# Fitting a minibinder to a loop and helix of a cyanobacterial redox protein

A site that mixes hydrophobic side chains with charged groups and exposed backbone asks a binder to cover the former without stranding the latter. The target here, a redox protein from Cyanophyceae described as a regulator of disulfide bond formation, offered such a mixture: a leucine-rich helix, two aliphatic strand residues, and a loop carrying proline and leucine between a glutamate and an arginine.

Target sequence: MTHLLFQFRLHSRHGVAGDSLSVDVRNGAQEPWQPLEPSLRTPGFRLYLLSLLLCQHHYLVANAAERHLPLAAVDGILSVTASADWMIEAVDGSFQVRLEAADGAPTPELDEPSRAFLERRMKVCPVSRNLPGTVTKSIVVQAAG

Starting 76-residue minibinder: NSSSSFSFKSLLKELKSMDPSEFPDSAYAYLKVAALIAIIIAAKGGKLTEEEEIQLDDVMDEAEDLMEEIERRRRQ

Every structure and binding outcome described here came from computation, not from experiment. Each step applied edits to the working design, meaning the best binder so far, and was judged against it.

## The target's loop and helix

Step 1 combined L15Y and I39W. Binder Leu15, in helix 1, had rested on the target's loop residue Leu40, and binder Ile39, in helix 2, on target Leu47 and Leu50. The pair was predicted to diminish binding sharply. No reliable bound arrangement emerged. The aromatic rings may have been too bulky for spaces that aliphatic chains had filled, though neither edit was tested alone.

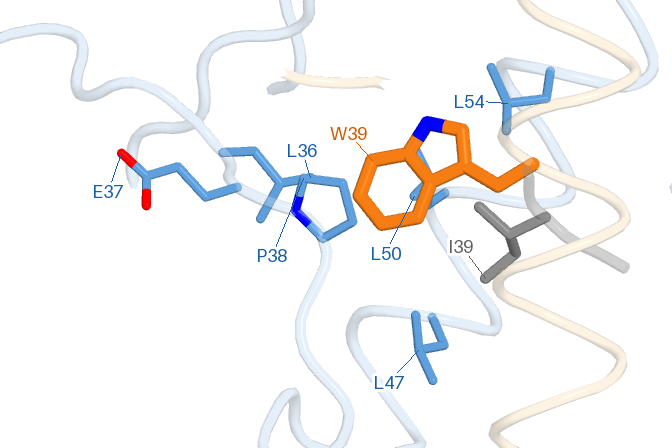
I39W near target Pro38, Leu47, Leu50 and Leu54, with the old side chain gray, the new one orange and target residues blue. Only one of the repeated predictions is pictured each time, with dashes for its possible hydrogen bonds; some don't hold up in repeat predictions, and the text doesn't count them.

Step 2 made A42L in binder helix 2, where the alanine had touched only target Leu54. This was predicted to boost binding, and the edit entered the working design. Leu42 kept that contact and also reached target Cys55 and His58, suggesting that the longer hydrophobic chain covered helix surface beyond the reach of a methyl group.

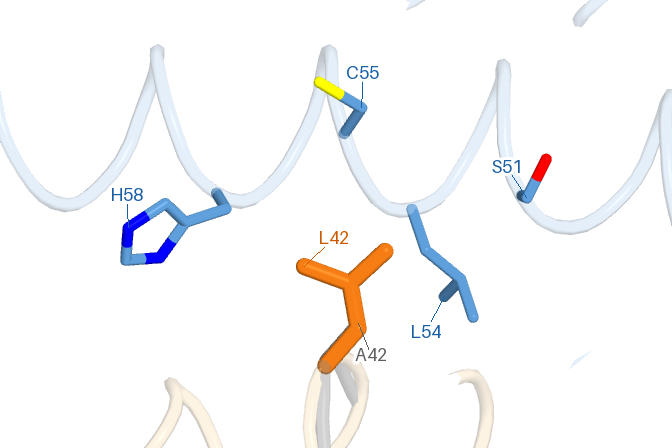
A42L beside target Ser51, Leu54, Cys55 and His58.

Step 3 brought together L11I, I39L, L42A and E62V. Binder Leu11 had touched target Leu40, while binder Ile39 and Leu42 lay along the target helix; Glu62, in binder helix 3, had no lasting target contact. Predicted binding was greatly diminished, and the binder could not be placed with confidence. Undoing the leucine gain probably contributed, and altered branching at positions 11 and 39 may have added to the cost.

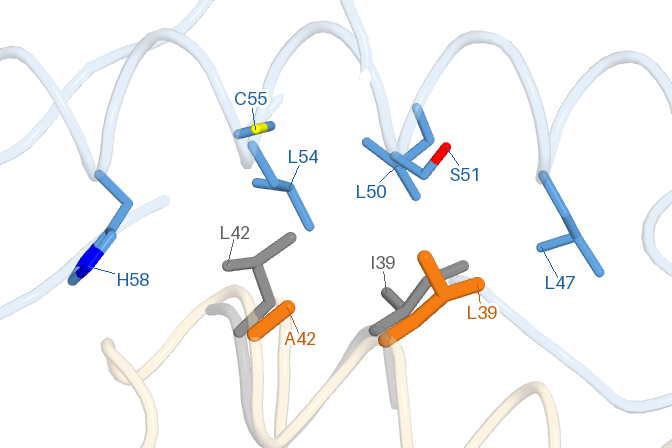
I39L and L42A against target Leu47, Leu50, Leu54, Cys55 and His58.

Step 4 tried E14W alone. Glu14, in binder helix 1, had lain against target Ser39 and Leu40, hydrogen bonding to the serine and to the leucine's backbone. The edit was predicted to diminish binding severely, leaving no dependable model of the complex. Tryptophan cannot accept hydrogen bonds as a carboxylate does, and its ring was probably hard to fit against the loop.

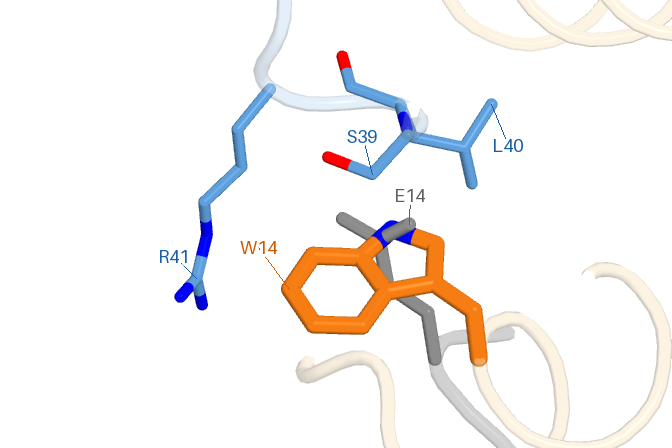
E14W beside target Ser39, Leu40 and Arg41.

Step 5 introduced F6L, E22L, I39V and L42F. Binder Phe6 had contacted target Leu21, Val23, Pro38 and Leu50, binder Glu22 had formed a salt bridge with target Arg41, and the other two had covered the target helix. Together the edits greatly diminished expected binding. The docking became uncertain, so the causes could only be guessed: a lost charge pair, two smaller hydrophobic side chains, or a rigid ring at position 42.

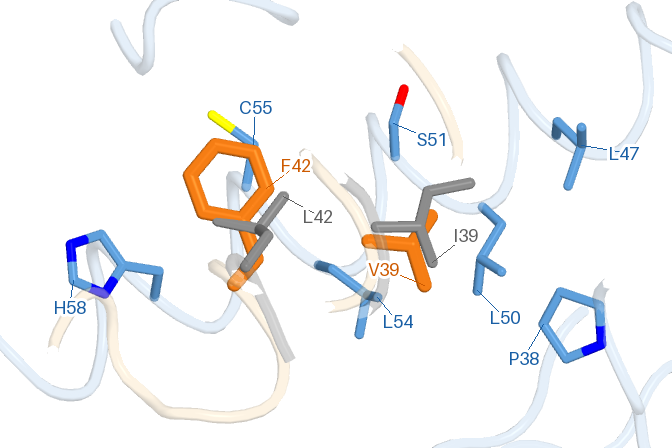
L42F and I39V near target Leu47, Leu50, Leu54, Cys55 and His58.

Step 6 made F23I in the binder loop after helix 1, where the phenylalanine had leaned on target Leu40. Binding was predicted to diminish. Ile23 made no persistent contact, and two others disappeared: binder Leu11 with target Leu40, and binder Leu42 with target His58. The ring apparently supplied reach that isoleucine lacked and may have helped seat the whole binder.

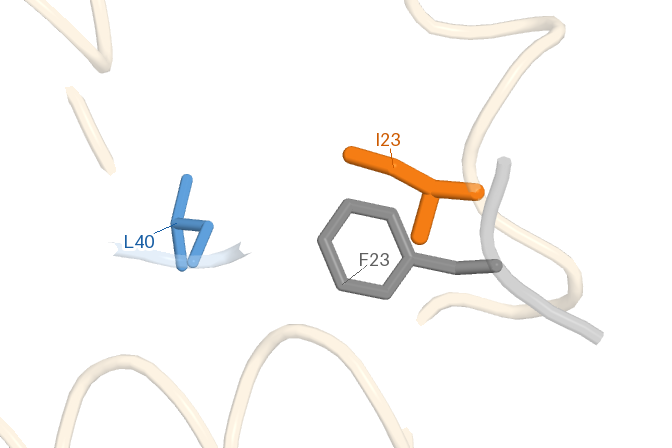
F23I next to target Leu40.

Step 7 combined E14Y, I39M and G45Q. Binder Glu14 had hydrogen bonded to the target loop, binder Ile39 had met target Leu47 and Leu50, and the binder's loop residue Gly45 had grazed target His58. The set was predicted to diminish binding steeply, and no trustworthy placement was found. Another aromatic at position 14 was a plausible cause, given step 4, but was not isolated. The working design still carried only A42L.

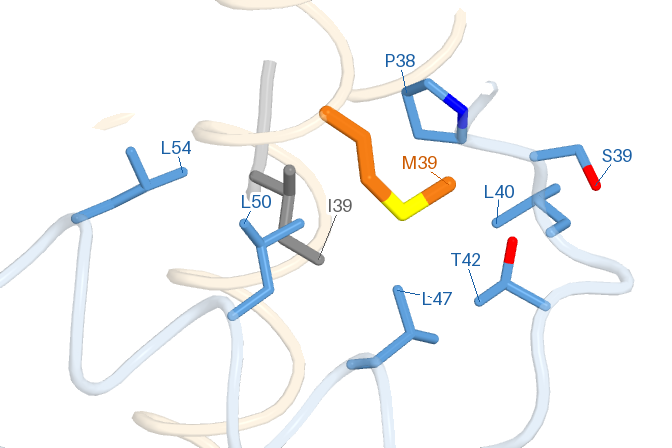
I39M among target Pro38, Leu40, Leu47, Leu50 and Leu54.

## Along the target loop from Glu37 to Arg41

Step 8 paired S10K with M18I. Ser10, in binder helix 1, had lacked a regular partner, whereas Met18, in the following loop, had touched target Leu40. Predicted binding was boosted, and both edits were kept. Lys10 formed a salt bridge with target Glu37, and Ile18 stayed on target Leu40. The new charge pair was an attractive explanation, although the less flexible isoleucine could also have helped.

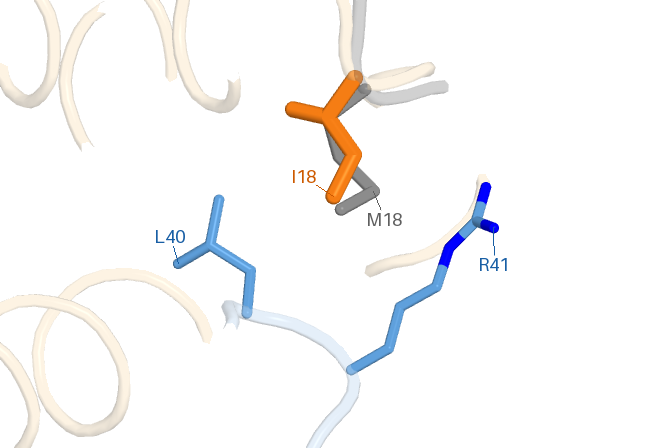
M18I beside target Leu40 and Arg41.

Step 9 applied E14W to this updated design, in which binder Glu14 still touched target Ser39 and Leu40 and bonded to the latter's backbone. Once again the edit was predicted to diminish binding drastically. No credible complex resulted, implying that the neighboring changes had not made tryptophan any more acceptable here.

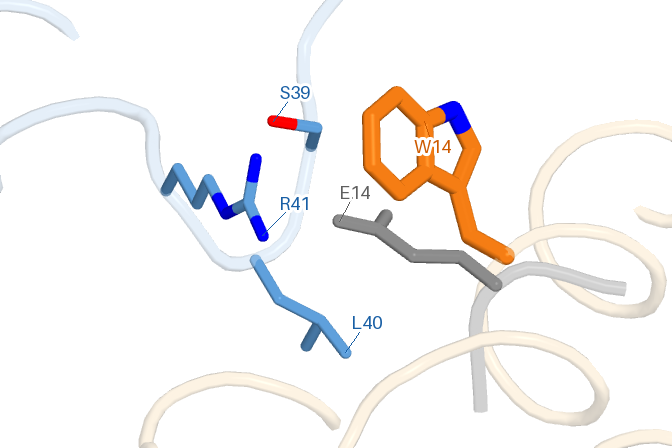
E14W at the target loop residues Ser39, Leu40 and Arg41.

Step 10 made E14G and I18K, replacing the binder glutamate that bonded to the backbone of target Leu40 and the isoleucine that lay against the same residue. Computed binding was heavily diminished, with the binder's position left unresolved. Glycine removed the carboxylate, and lysine probably put a positive charge near target Leu40 and Arg41; either could have been costly.

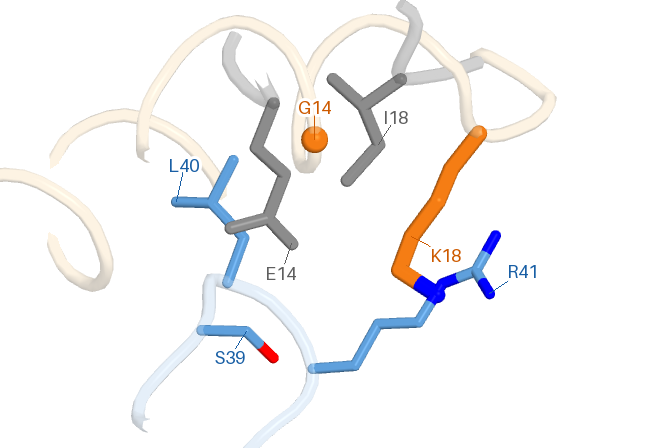
E14G and I18K near target Ser39, Leu40 and Arg41, with the variant overlaid on the earlier design's pose.

Step 11 combined S5A, E52D and L66F. Ser5, in the binder's N-terminal loop, had only brushed target Leu36, Glu37 and Pro38, and the two helix 3 residues had no sustained target contact. The trio was predicted to boost binding and was carried forward. Ala5 settled against target Glu37, binder Ile18 gained contact with target Arg41, and binder Asp52 and Phe66 remained off the interface. Closer packing on the loop may have helped, as may an indirect effect through helix 3.

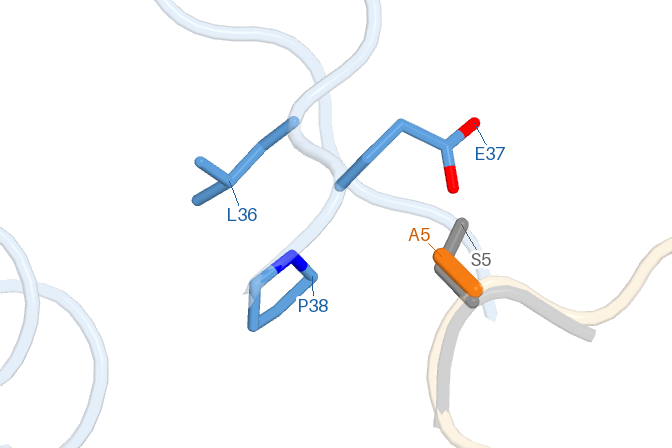
S5A alongside target Leu36, Glu37 and Pro38.

## The rim and center of the interface

Step 12 made S2N near the binder's N-terminus, where serine had not engaged the target consistently. Predicted binding was essentially unchanged, and the edit was not adopted. Asn2 found no partner either, as seemed reasonable for an exchange of small polar residues outside the interface.

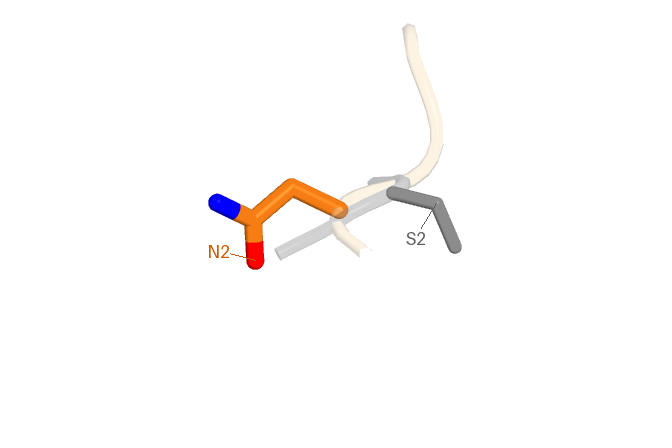
S2N, with no target residue near enough to be drawn.

Step 13 tried E14D, I18T and L42F. Binder Glu14 had bonded to the target loop's backbone, binder Ile18 had touched target Leu40 and Arg41, and binder Leu42 had spanned target Leu54, Cys55 and His58. These edits were predicted to diminish binding. Asp14 preserved the glutamate's contacts, consistent with a role for the carboxylate. However, Thr18 lost target Arg41, Phe42 retained only target Leu54, and binder Leu11 came away from target Leu40. Thinner packing was the likely cause, though no single edit could be blamed.

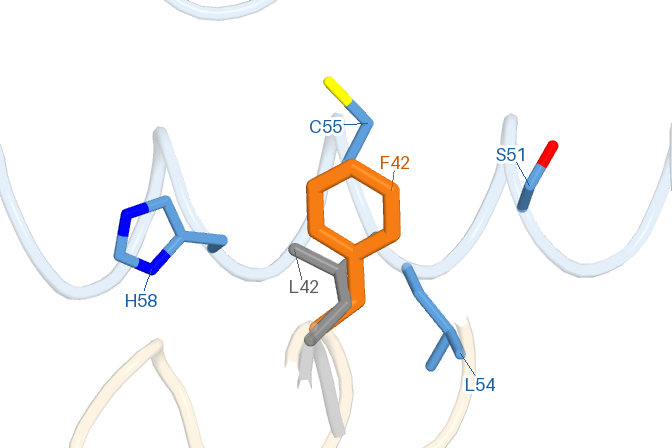
L42F facing target Ser51, Leu54, Cys55 and His58.

Step 14 made S17T at the end of binder helix 1, a position without stable target contact. Expected binding stayed about level, so the working design kept serine. Thr17 likewise stood clear of the target, and its extra methyl group presumably had nothing there to cover.

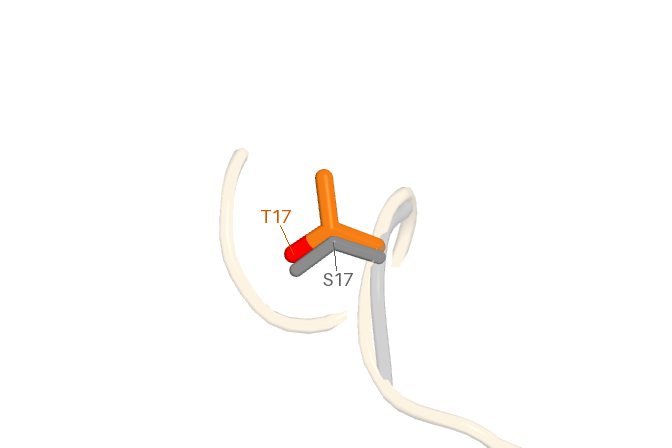
S17T, with no target residue within drawing range.

Step 15 joined S17T to A27K, Y28E and Y30K in binder helix 2. None of the original residues had held a contact with the target. This combination was predicted to boost binding, and all four edits joined the working design. The new residues made no steady contacts either, leaving the gain unexplained at the interface. Because S17T alone had been neutral, the charged replacements probably mattered, perhaps through helix stability or longer-range electrostatics.

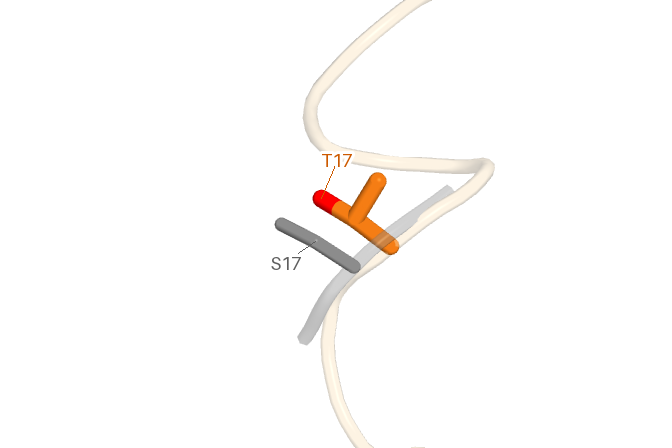
The S17T edit, with no target residue close enough to appear.

Step 16 tested A5F, at the binder alanine that had rested on target Glu37. The edit diminished modelled binding. Phe5 reached target Leu21, Val23, Pro38, Leu50 and Leu54, but the salt bridge between binder Lys10 and target Glu37 was lost. The ring may have rearranged the N-terminal loop by competing for the patch used by binder Phe6, so that broader contact at one position came at a net cost.

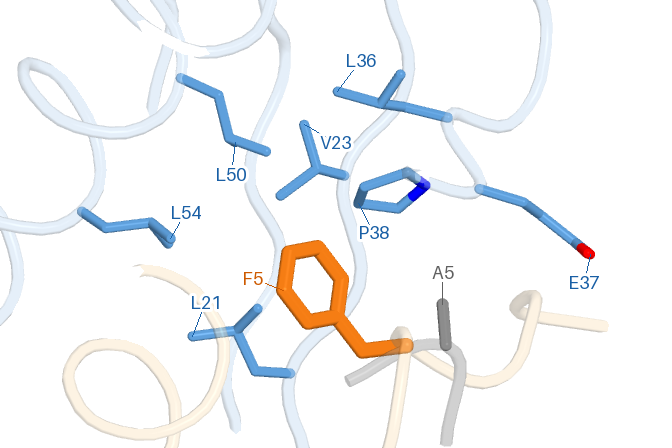
A5F among target Leu21, Val23, Glu37, Pro38, Leu50 and Leu54.

Step 17 combined S3N, V33I, A34S and T49S. Val33, in binder helix 2, had made glancing contact with target Leu40, while its neighbor Ala34 and the binder's loop residues Ser3 and Thr49 had no regular target partners. Binding was predicted to diminish sharply, and no convincing bound structure remained. The contacts offered little explanation, though added bulk and polarity in helix 2 might have disturbed the binder's own packing.

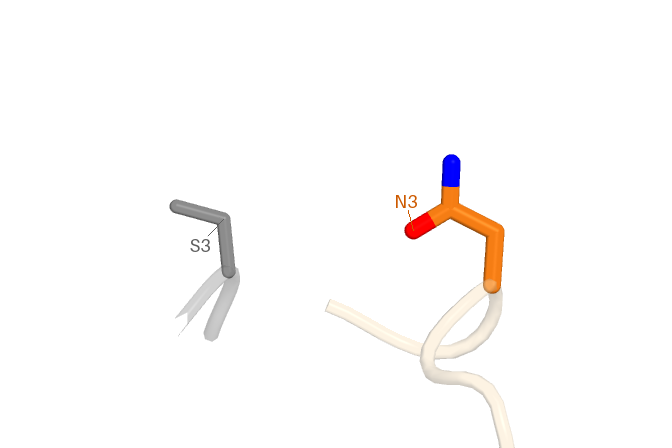
S3N with the variant overlaid on the earlier design's pose and no target residue near enough to be drawn.

## The whole interface

The best design overall came from step 15 and carried S5A, S10K, S17T, M18I, A27K, Y28E, Y30K, A42L, E52D and L66F. Together these were predicted to boost binding greatly over the start, with a confidently modelled interface.

Final sequence: NSSSAFSFKKLLKELKTIDPSEFPDSKEAKLKVAALIAIIILAKGGKLTEEDEIQLDDVMDEAEDFMEEIERRRRQ

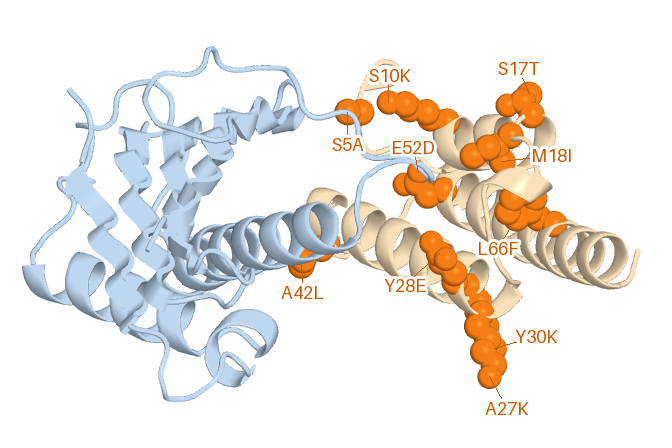
The final complex, with the target pale blue, the binder pale orange and side chains that differ from the start as orange spheres.

The predictions favored a binder that enclosed target Leu40 with the hydrophobic side chains of Leu11, Leu15, Ile18, Phe23 and Leu36, with the ring at position 23 preferred to isoleucine. They also favored polar partners for the target loop's backbone: a carboxylate at binder position 14, alongside the never-edited Lys32, which bonded to target Leu40 and Thr42. On either side, binder Lys10 and Glu22 complemented the charges of target Glu37 and Arg41.

Along the target helix, the favored side chains were aliphatic, with binder Ile39 on target Leu47, Leu50 and Leu54, and binder Leu42 extending to target Cys55 and His58. Binder Phe6 covered target Leu21, Val23 and Pro38, next to a small residue at position 5. Single edits argued against tryptophan at binder position 14, phenylalanine at 5, isoleucine at 23 and alanine at 42. Replacing Ile39, making position 18 polar or putting phenylalanine at 42 also looked unfavorable in the predictions, but only in combination with other edits.